The target is a bacterial ribosomal-protein-serine acetyltransferase: MFSRQVTDQITLRLALPFYAEPLFRLTDENRGYLRRWLPWLDAVTEVDQTRRFLVAQLDRFAKGDALCVLIFWEHELIGVAGFHTIDATNQIGTIGYWLAEAFTGRGIMTHVVQSLIDVGQQYYWLQRFEIRCAVDNHASRAIPERLGFKLEGVLQRAEKIYGRWHDMAVYALLRSPPR

The starting binder is a nanobody, numbered sequentially along its chain: EVQLVESGGGLVQPGGSLRLSCAASGRTISTYPLAWYRQAPGKGRELVAGISDYGSTEYADSVKGRFTISRDNAKNTLYLQMNSLRPEDTAVYYCAAVNTSHWWYVFQFPQLYDYWGQGTLVTVSS

Predicted complex (target, then binder):
Amino acid sequence: MFSRQVTDQITLRLALPFYAEPLFRLTDENRGYLRRWLPWLDAVTEVDQTRRFLVAQLDRFAKGDALCVLIFWEHELIGVAGFHTIDATNQIGTIGYWLAEAFTGRGIMTHVVQSLIDVGQQYYWLQRFEIRCAVDNHASRAIPERLGFKLEGVLQRAEKIYGRWHDMAVYALLRSPPR
Amino acid sequence: EVQLVESGGGLVQPGGSLRLSCAASGRTISTYPLAWYRQAPGKGRELVAGISDYGSTEYADSVKGRFTISRDNAKNTLYLQMNSLRPEDTAVYYCAAVNTSHWWYVFQFPQLYDYWGQGTLVTVSS
């Protein structure tokens, strides 16, 4: 419900609170893999916390501050993507994403991010798209690189994840508004 | 590193008002989502109010209509205006900042905040 078809197999669905149980399960099943790069894994230990996250993202969607979508491979929930920040004043969208380990390495996220750029450009009038990745997260960096983002710089010690400092690569893609 | 210092706590009568300030140093906080948390004796830490780096606000149900969160990026300061105070508002109040803005944040998840002040005590009693 409330979805966008990306490929024959990939659908994006608006992140709604009734997805709380499957999203929590996916998070819990991939916890060890995801916590290498994501600082919030240990904060999410109960399904109700996932439900509150989904409610919060829906509130931000209504305000135009964010867009959180769930990635489905056919009918299976496999990840999350979207604009975790939309700056309507400066027309900047900041893209984030994660995928279940079993579904990595298949080009899925590249299709998803391209679809989000199209949404951001057409419906949010965004002119700048940003992706930040830990410098040593080569899988995550490959996505903006394939899509033609420019590496604008590296922010040293920009994020501390479970006691470890990460340098963050900053990728940007510029687009003109549609005519 | 960001250092956060709260001020403005004290003793106030029920129905009174108080304004908390949180001064940041070490880095400009204009790009950080910020929040006020509180902890009453014998209870866990709970969200009071959050404000995004773009000014969108969120409030706990127990304080809606009575408390106002705001930020002054030029002064590197976060504020909490507390009106119509009640005895159940008695707590140590903490200001907090999210370490990064490149992930979805949820103001209710205190584990996402890497920078915390030491707290300021607010006591609401006759």

Every statement about binding here comes from evaluating predicted structures, so structures and outcomes alike are computed, not measured.

## Step 1: Four CDR3 positions

Q: The binder edits are serine 101 to arginine, histidine 102 to tryptophan, tryptophan 104 to phenylalanine and tyrosine 105 to phenylalanine. The original residues touch target His84, Glu159, Phe53 and Arg60, among others. Might this variant be expected to bind more poorly?

A: Yes, poorer binding is expected. The variant cannot be placed reliably, so contacts offer no explanation.

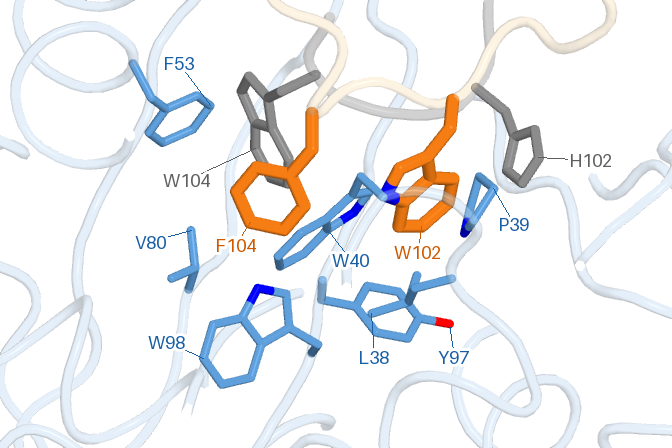
Tryptophan 104 to phenylalanine and histidine 102 to tryptophan (old gray, new orange), with target Trp40, Phe53 and Trp98 (blue). Only one of the repeated predictions is pictured each time, with dashes for its possible hydrogen bonds; the text follows the consensus of the predictions, so the two can differ.

## Step 2: Two tyrosines

Q: Binder His102 hydrogen-bonds to target Glu159, and binder Phe109 rests against target Val44 and Gln49. Do histidine 102 to tyrosine and phenylalanine 109 to tyrosine improve recognition?

A: No, predicted recognition worsens greatly, leaving no dependable complex to interpret.

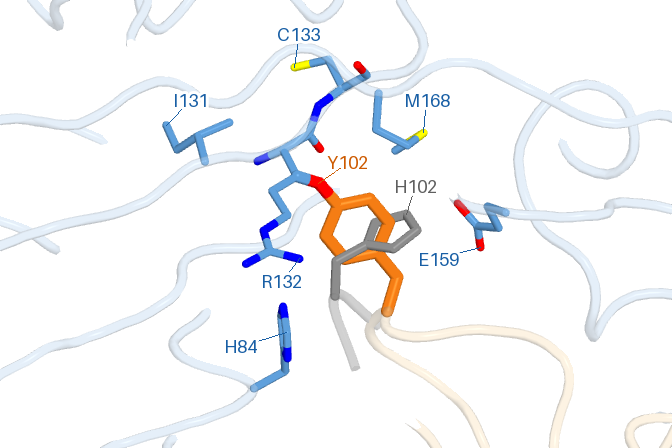
Histidine 102 to tyrosine, with target His84, Arg132 and Glu159.

## Step 3: Positions 54 and 99

Q: Binder Tyr54 touches target Thr85 and Asp87, while binder Asn99 only grazes the target. Is binding preserved, improved or reduced following tyrosine 54 to arginine and asparagine 99 to tyrosine?

A: Greatly improved, in the prediction, making this the current lead. The binder shifts, and its Arg54 forms salt bridges with target Asp87 and Glu130. Its Tyr99 pairs backbones with target Lys160 and leans on target Trp165. Charge pairing and aromatic packing may both contribute.

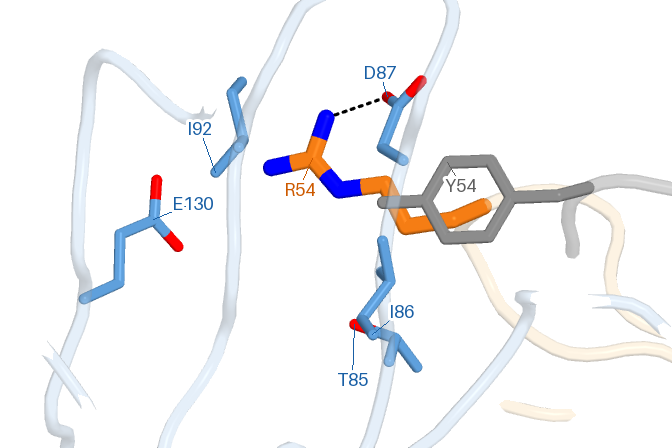
Tyrosine 54 to arginine, with target Asp87, Ile92 and Glu130.

## Step 4: Positions 99 and 111

Q: Tyrosine 99 to asparagine changes the residue beside target Lys160 and Trp165, and glutamine 111 to glutamate the one on target Ala43. Should we expect poorer binding?

A: Yes, much poorer binding is predicted. Binder Glu111 still touches target Ala43, but binder Asn99 loses the backbone pairing, and binder Ser101 its bonds to target Glu159. Those losses may matter in this setting.

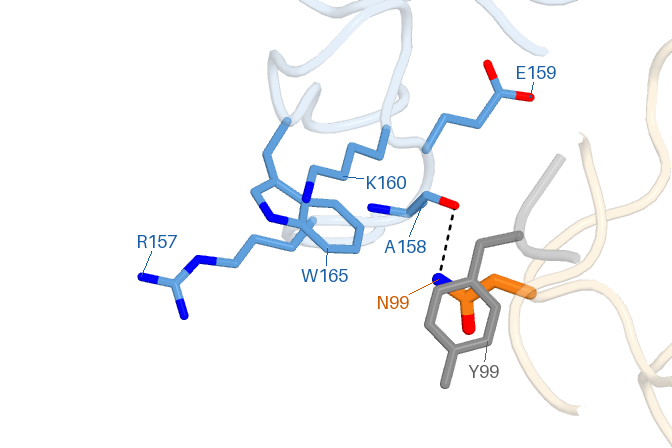
Tyrosine 99 to asparagine, with target Lys160 and Trp165.

## Step 5: Aromatics and a methionine

Q: The edits are histidine 102 to tryptophan, tryptophan 104 to phenylalanine, tyrosine 105 to phenylalanine and glutamine 108 to methionine. The old residues' target partners include Leu38, Trp98, Trp40 and Gln49, respectively. Does recognition improve?

A: No, modelled recognition worsens. Binder Phe104 lies against target Phe53, Ala56 and Arg60, outside the pocket tryptophan fills. Vacating it is a plausible cause, though no edit is isolated.

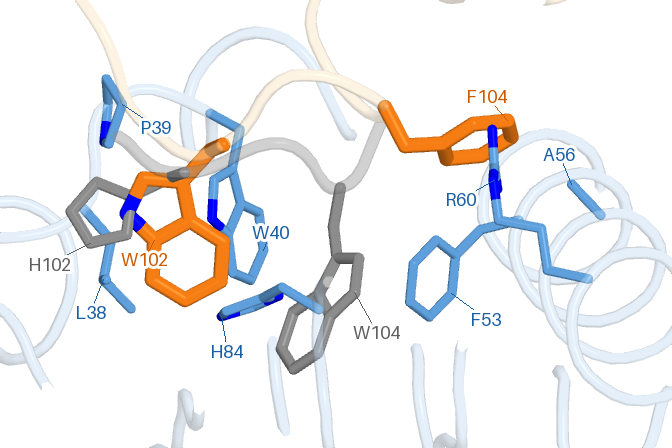
Tryptophan 104 to phenylalanine and histidine 102 to tryptophan, with target Trp40, Phe53 and Arg60, the old binder overlaid on the new pose.

## Step 6: CDR1 and CDR3

Q: Proline 33 to valine changes a residue without steady target contact. It accompanies tyrosine 99 to asparagine (beside target Trp165), tryptophan 103 to tyrosine (on target His84 and Thr85) and glutamine 111 to glutamate (on target Ala43). Is binding preserved, improved or reduced?

A: Predicted binding improves, and all four edits enter the current lead. Binder Tyr103 keeps the same partners, while binder Tyr105 gains a hydrogen bond to target Thr50. Since the edits at 99 and 111 fare badly in step 4, binder Val33, Tyr103 or both probably compensate, perhaps by reseating the loop.

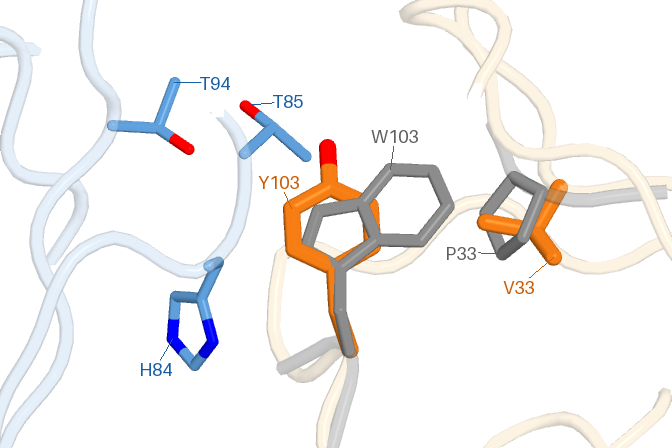
Tryptophan 103 to tyrosine and proline 33 to valine, with target His84 and Thr85.

## Step 7: Positions 100 and 105

Q: Binder Thr100 brushes target Glu159, and binder Tyr105 sits among target Trp40, Val44, Thr50 and Phe53. Might threonine 100 to proline with tyrosine 105 to asparagine weaken binding?

A: Yes, far weaker binding is expected. The binder moves, and its Asn105 merely skims target Gln57. Lost ring packing probably hurts, and proline may constrain the loop.

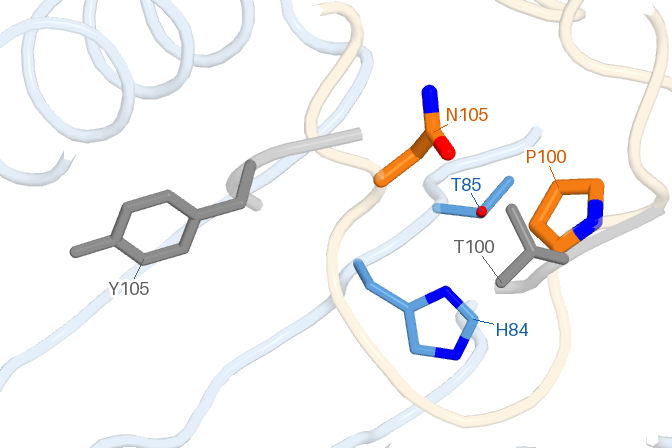
Tyrosine 105 to asparagine and threonine 100 to proline, with target His84 and Thr85, the old binder overlaid on the new pose.

## Step 8: CDR2 and CDR3

Q: The edits are arginine 54 to proline, serine 56 to tyrosine, tyrosine 105 to leucine and phenylalanine 109 to tryptophan. The old residues' target partners include Glu130, Arg60, Thr50 and Val44, respectively. Is recognition any better?

A: No, it is predicted to be far worse. No trustworthy arrangement emerges, so the cause stays open.

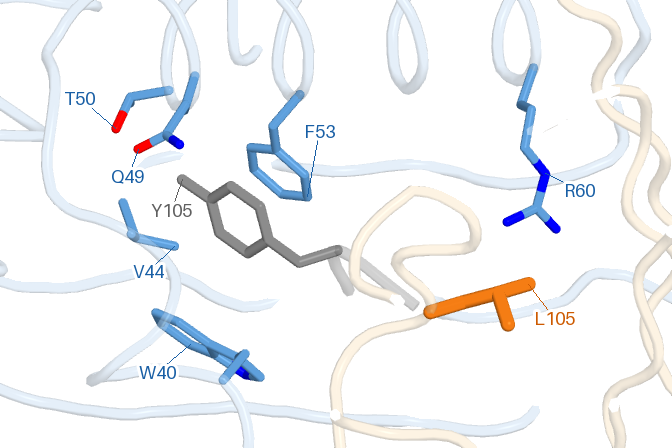
Tyrosine 105 to leucine, with target Trp40, Thr50 and Phe53, the variant overlaid on the earlier pose.

## Step 9: Two pairs of edits

Q: Serine 52 to arginine and arginine 54 to leucine alter residues near target Thr85. Tryptophan 104 to serine and tyrosine 105 to glutamine replace rings touching target Phe53. Does binding hold, rise or fall?

A: Computed binding falls sharply. Binder Ser104 retains only target Phe53 and His84 from the pocket, and binder Arg52 approaches target Arg60. Lost packing and charge repulsion may both count.

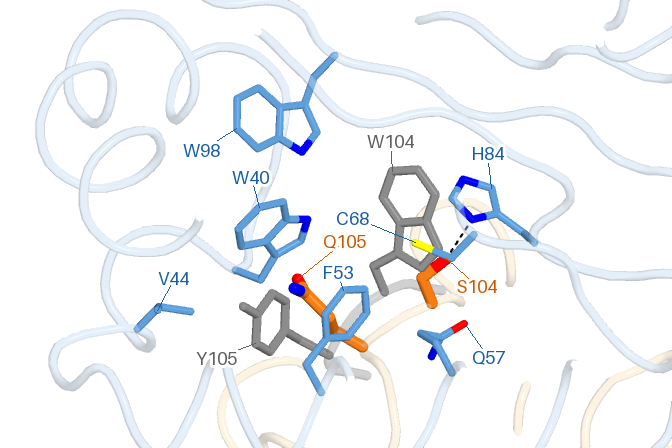
Tryptophan 104 to serine and tyrosine 105 to glutamine, with target Trp40, Phe53 and His84.

## Step 10: Positions 101 and 108

Q: Binder Ser101 hydrogen-bonds to target Glu159, and binder Gln108 to the backbone of target Gln49. Might serine 101 to histidine with glutamine 108 to tyrosine give poorer binding?

A: Yes, much poorer binding is expected. Binder His101 still bonds to target Glu159, and binder Tyr108 meets target Ala56. However, the binder shifts and its Trp104 loses a hydrogen bond to target His84, suggesting that added bulk displaces the loop.

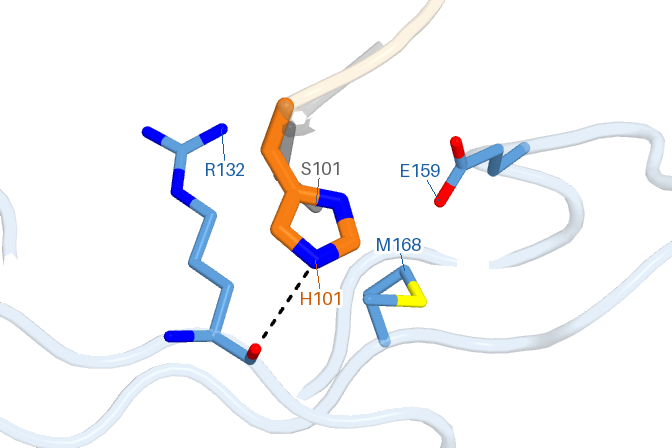
Serine 101 to histidine, with target Arg132, Glu159 and Met168.

## Step 11: Positions 104 and 109

Q: Binder Trp104 reaches target Val80, Tyr97 and Trp98, and binder Phe109 touches target Ala43, Val44 and Gln49. Do tryptophan 104 to methionine and phenylalanine 109 to tyrosine improve recognition?

A: No, predicted recognition worsens. Binder Met104 keeps target Phe53, Cys68 and His84 but misses the remaining pocket, and binder Tyr109 loses target Gln49. Slender methionine probably cannot replace a broad double ring.

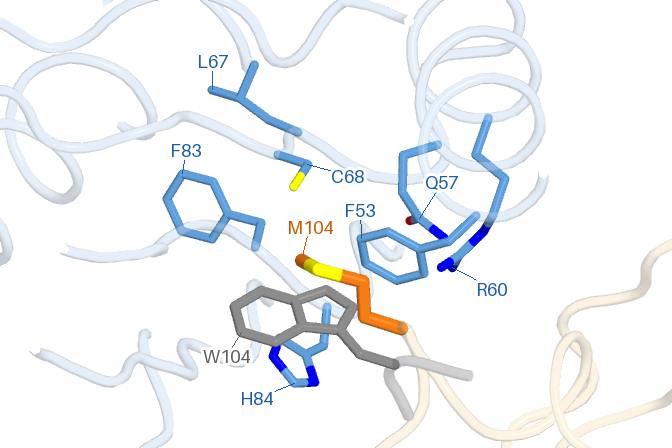
Tryptophan 104 to methionine, with target Phe53, Cys68 and His84.

## Step 12: Branched side chains

Q: Serine 101 to threonine changes the residue on target Arg132 and Glu159, and phenylalanine 109 to isoleucine the one beside target Val44. Is binding preserved, improved or reduced?

A: Reduced, according to the prediction. Binder Thr101 keeps serine's bonds, while binder Ile109 trades target Val44 and Gln49 for Trp40. Binder Gln108 and Glu111 also lose contacts, so this stretch may sit less snugly.

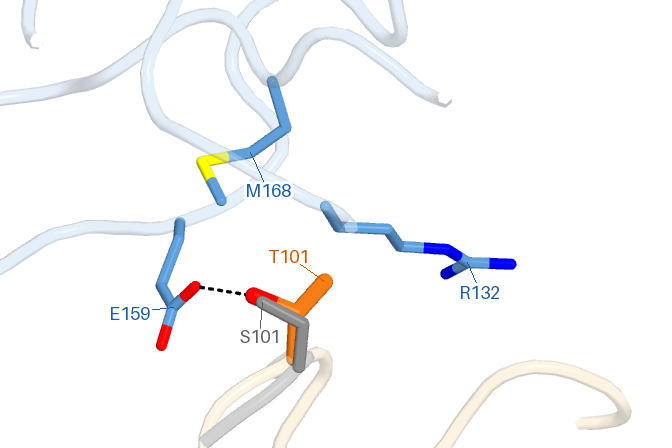
Serine 101 to threonine, with target Arg132, Glu159 and Met168.

## Step 13: Charge and size

Q: The edits are arginine 54 to aspartate, serine 56 to tryptophan, asparagine 99 to isoleucine and tyrosine 105 to valine. The old residues lie by target Glu130, Arg60, Ala158 and Trp40, respectively. Should we expect weaker binding?

A: Yes, far weaker binding is predicted. The repositioned binder's Asp54 and Trp56 engage target Arg60, but its Val105 scarcely reaches the target. The new contacts apparently cannot offset those lost.

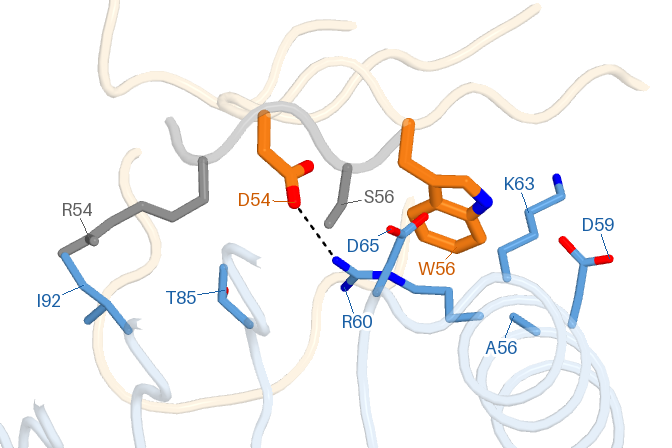
Arginine 54 to aspartate and serine 56 to tryptophan, with target Ala56 and Arg60.

## Step 14: Positions 111 and 112

Q: Binder Glu111 touches target Ala43, and binder Leu112 covers target Pro39 and Trp40. Do glutamate 111 to aspartate and leucine 112 to glycine confer better recognition?

A: No, modelled recognition worsens greatly. Glycine removes a hydrophobic side chain and may loosen the loop, but without a reliable complex that remains conjecture.

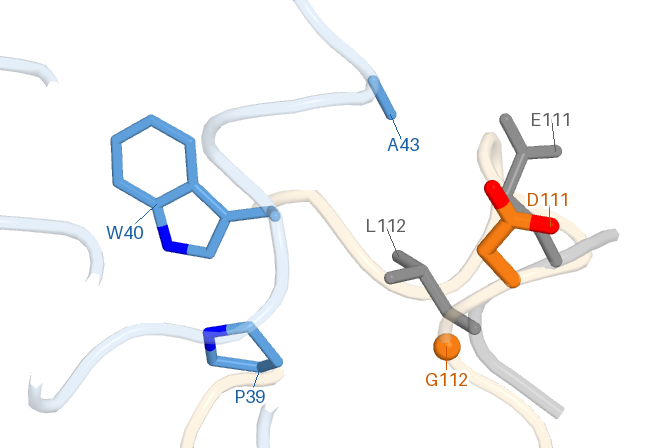
Leucine 112 to glycine and glutamate 111 to aspartate, with target Pro39, Trp40 and Ala43.

## Step 15: Four scattered positions

Q: The edits are serine 56 to aspartate, asparagine 99 to threonine, serine 101 to phenylalanine and leucine 112 to phenylalanine. The old residues lie by target Arg60, Ala158, Glu159 and Trp40, respectively. Does binding hold, rise or fall?

A: Predicted binding falls steeply. Binder Phe101 packs widely but loses the hydrogen bonds to target Glu159, and binder Asp56 nears the similarly charged target Asp65. Either could explain the binder's accompanying shift.

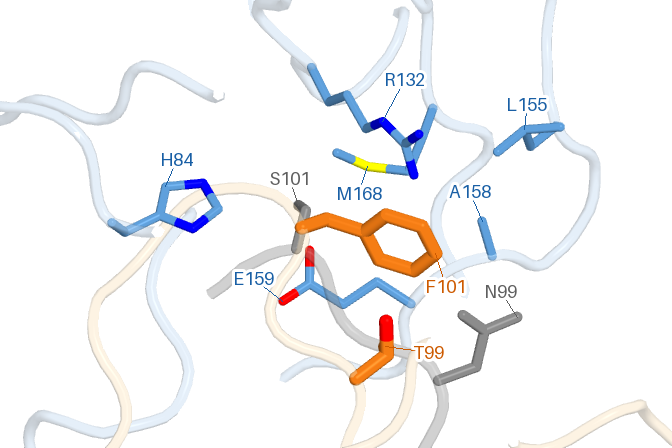
Serine 101 to phenylalanine and asparagine 99 to threonine, with target Arg132, Ala158 and Glu159.

## Step 16: Hydrophobic replacements

Q: Serine 52 to alanine and arginine 54 to leucine alter residues near target Thr85. Tyrosine 105 to tryptophan and leucine 112 to valine alter two on target Trp40. Might binding be poorer?

A: Yes, much poorer binding is expected. Binder Trp105 and Val112 retain their packing partners, but binder Leu54 cannot form a salt bridge, and binder Trp104 loses target Tyr97 and Trp98. Its larger neighbour may dislodge it.

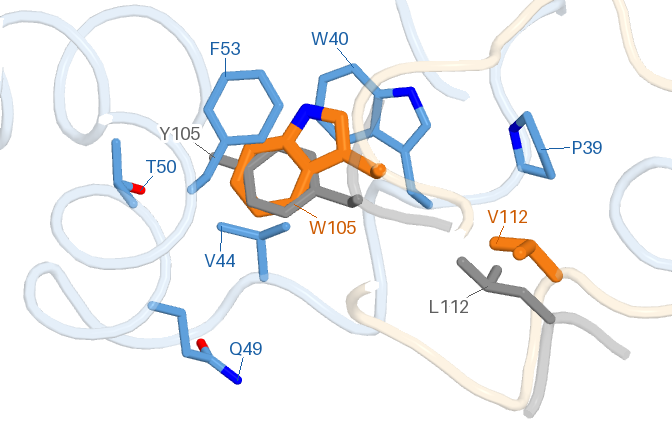
Tyrosine 105 to tryptophan and leucine 112 to valine, with target Pro39, Trp40 and Phe53.

## Step 17: Moving an arginine

Q: Binder Arg54 pairs with target Glu130 but sits near the positive target Arg132, while binder Asn99 grazes target Ala158. Do arginine 54 to tyrosine and asparagine 99 to arginine improve recognition?

A: No, predicted recognition is about the same, and the current lead stays. Binder Tyr54 touches target Thr85 and Thr94, and binder Arg99 hydrogen-bonds to the target backbone at Arg157 and Ala158. These contacts and relieved repulsion may balance the lost salt bridge.

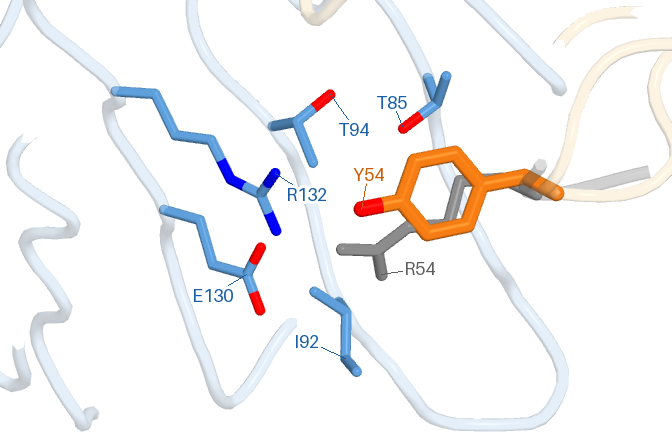
Arginine 54 to tyrosine, with target Thr85, Glu130 and Arg132.

## Step 18: Extending the pair

Q: Arginine 54 to tyrosine and asparagine 99 to arginine return, joined by histidine 102 to serine (on target Leu38, Pro39 and Glu159) and glutamate 111 to glutamine (on target Ala43). Is binding preserved, improved or reduced?

A: Preserved, in the prediction, so the current lead stays. Binder Ser102 keeps only target Pro39, and binder Gln111 still meets target Ala43. Neither the histidine ring nor the glutamate's charge seems essential here.

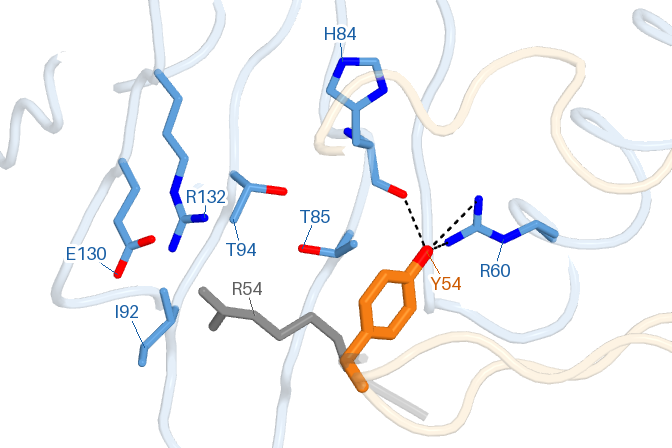
Arginine 54 to tyrosine, with target His84, Thr85 and Glu130.

## What this target wants

The best design by prediction comes from step 6, differing from the start at Val33, Arg54, Tyr103 and Glu111: EVQLVESGGGLVQPGGSLRLSCAASGRTISTYVLAWYRQAPGKGRELVAGISDRGSTEYADSVKGRFTISRDNAKNTLYLQMNSLRPEDTAVYYCAAVNTSHYWYVFQFPELYDYWGQGTLVTVSS

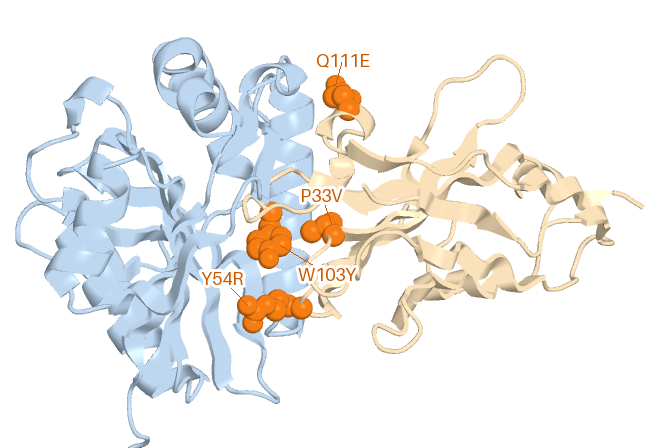
The final complex, with the target pale blue, the binder pale orange and side chains changed from the start as orange spheres.

The predictions favor an interface carried by CDR3, although every step combines edits, so individual preferences are inferred. Binder position 104 suits tryptophan, filling the pocket lined by target Phe53, Cys68, Val80, His84, Tyr97 and Trp98. Binder position 105 suits tyrosine, whose ring covers target Trp40 and Val44 and which hydrogen-bonds to target Thr50. A small, polar binder Ser101 serves target Glu159, while hydrophobic binder Phe109 and Leu112 cover the target surface from Pro39 to Gln49.

Binder position 54 favors arginine facing target Glu130, though tyrosine does about as well alongside binder Arg99. Position 102 appears to tolerate serine. The predictions disfavor designs that shrink binder residues 104 or 112, replace 105 or 109, enlarge 101 or 102, or bring like charges beside target Arg60 or Asp65.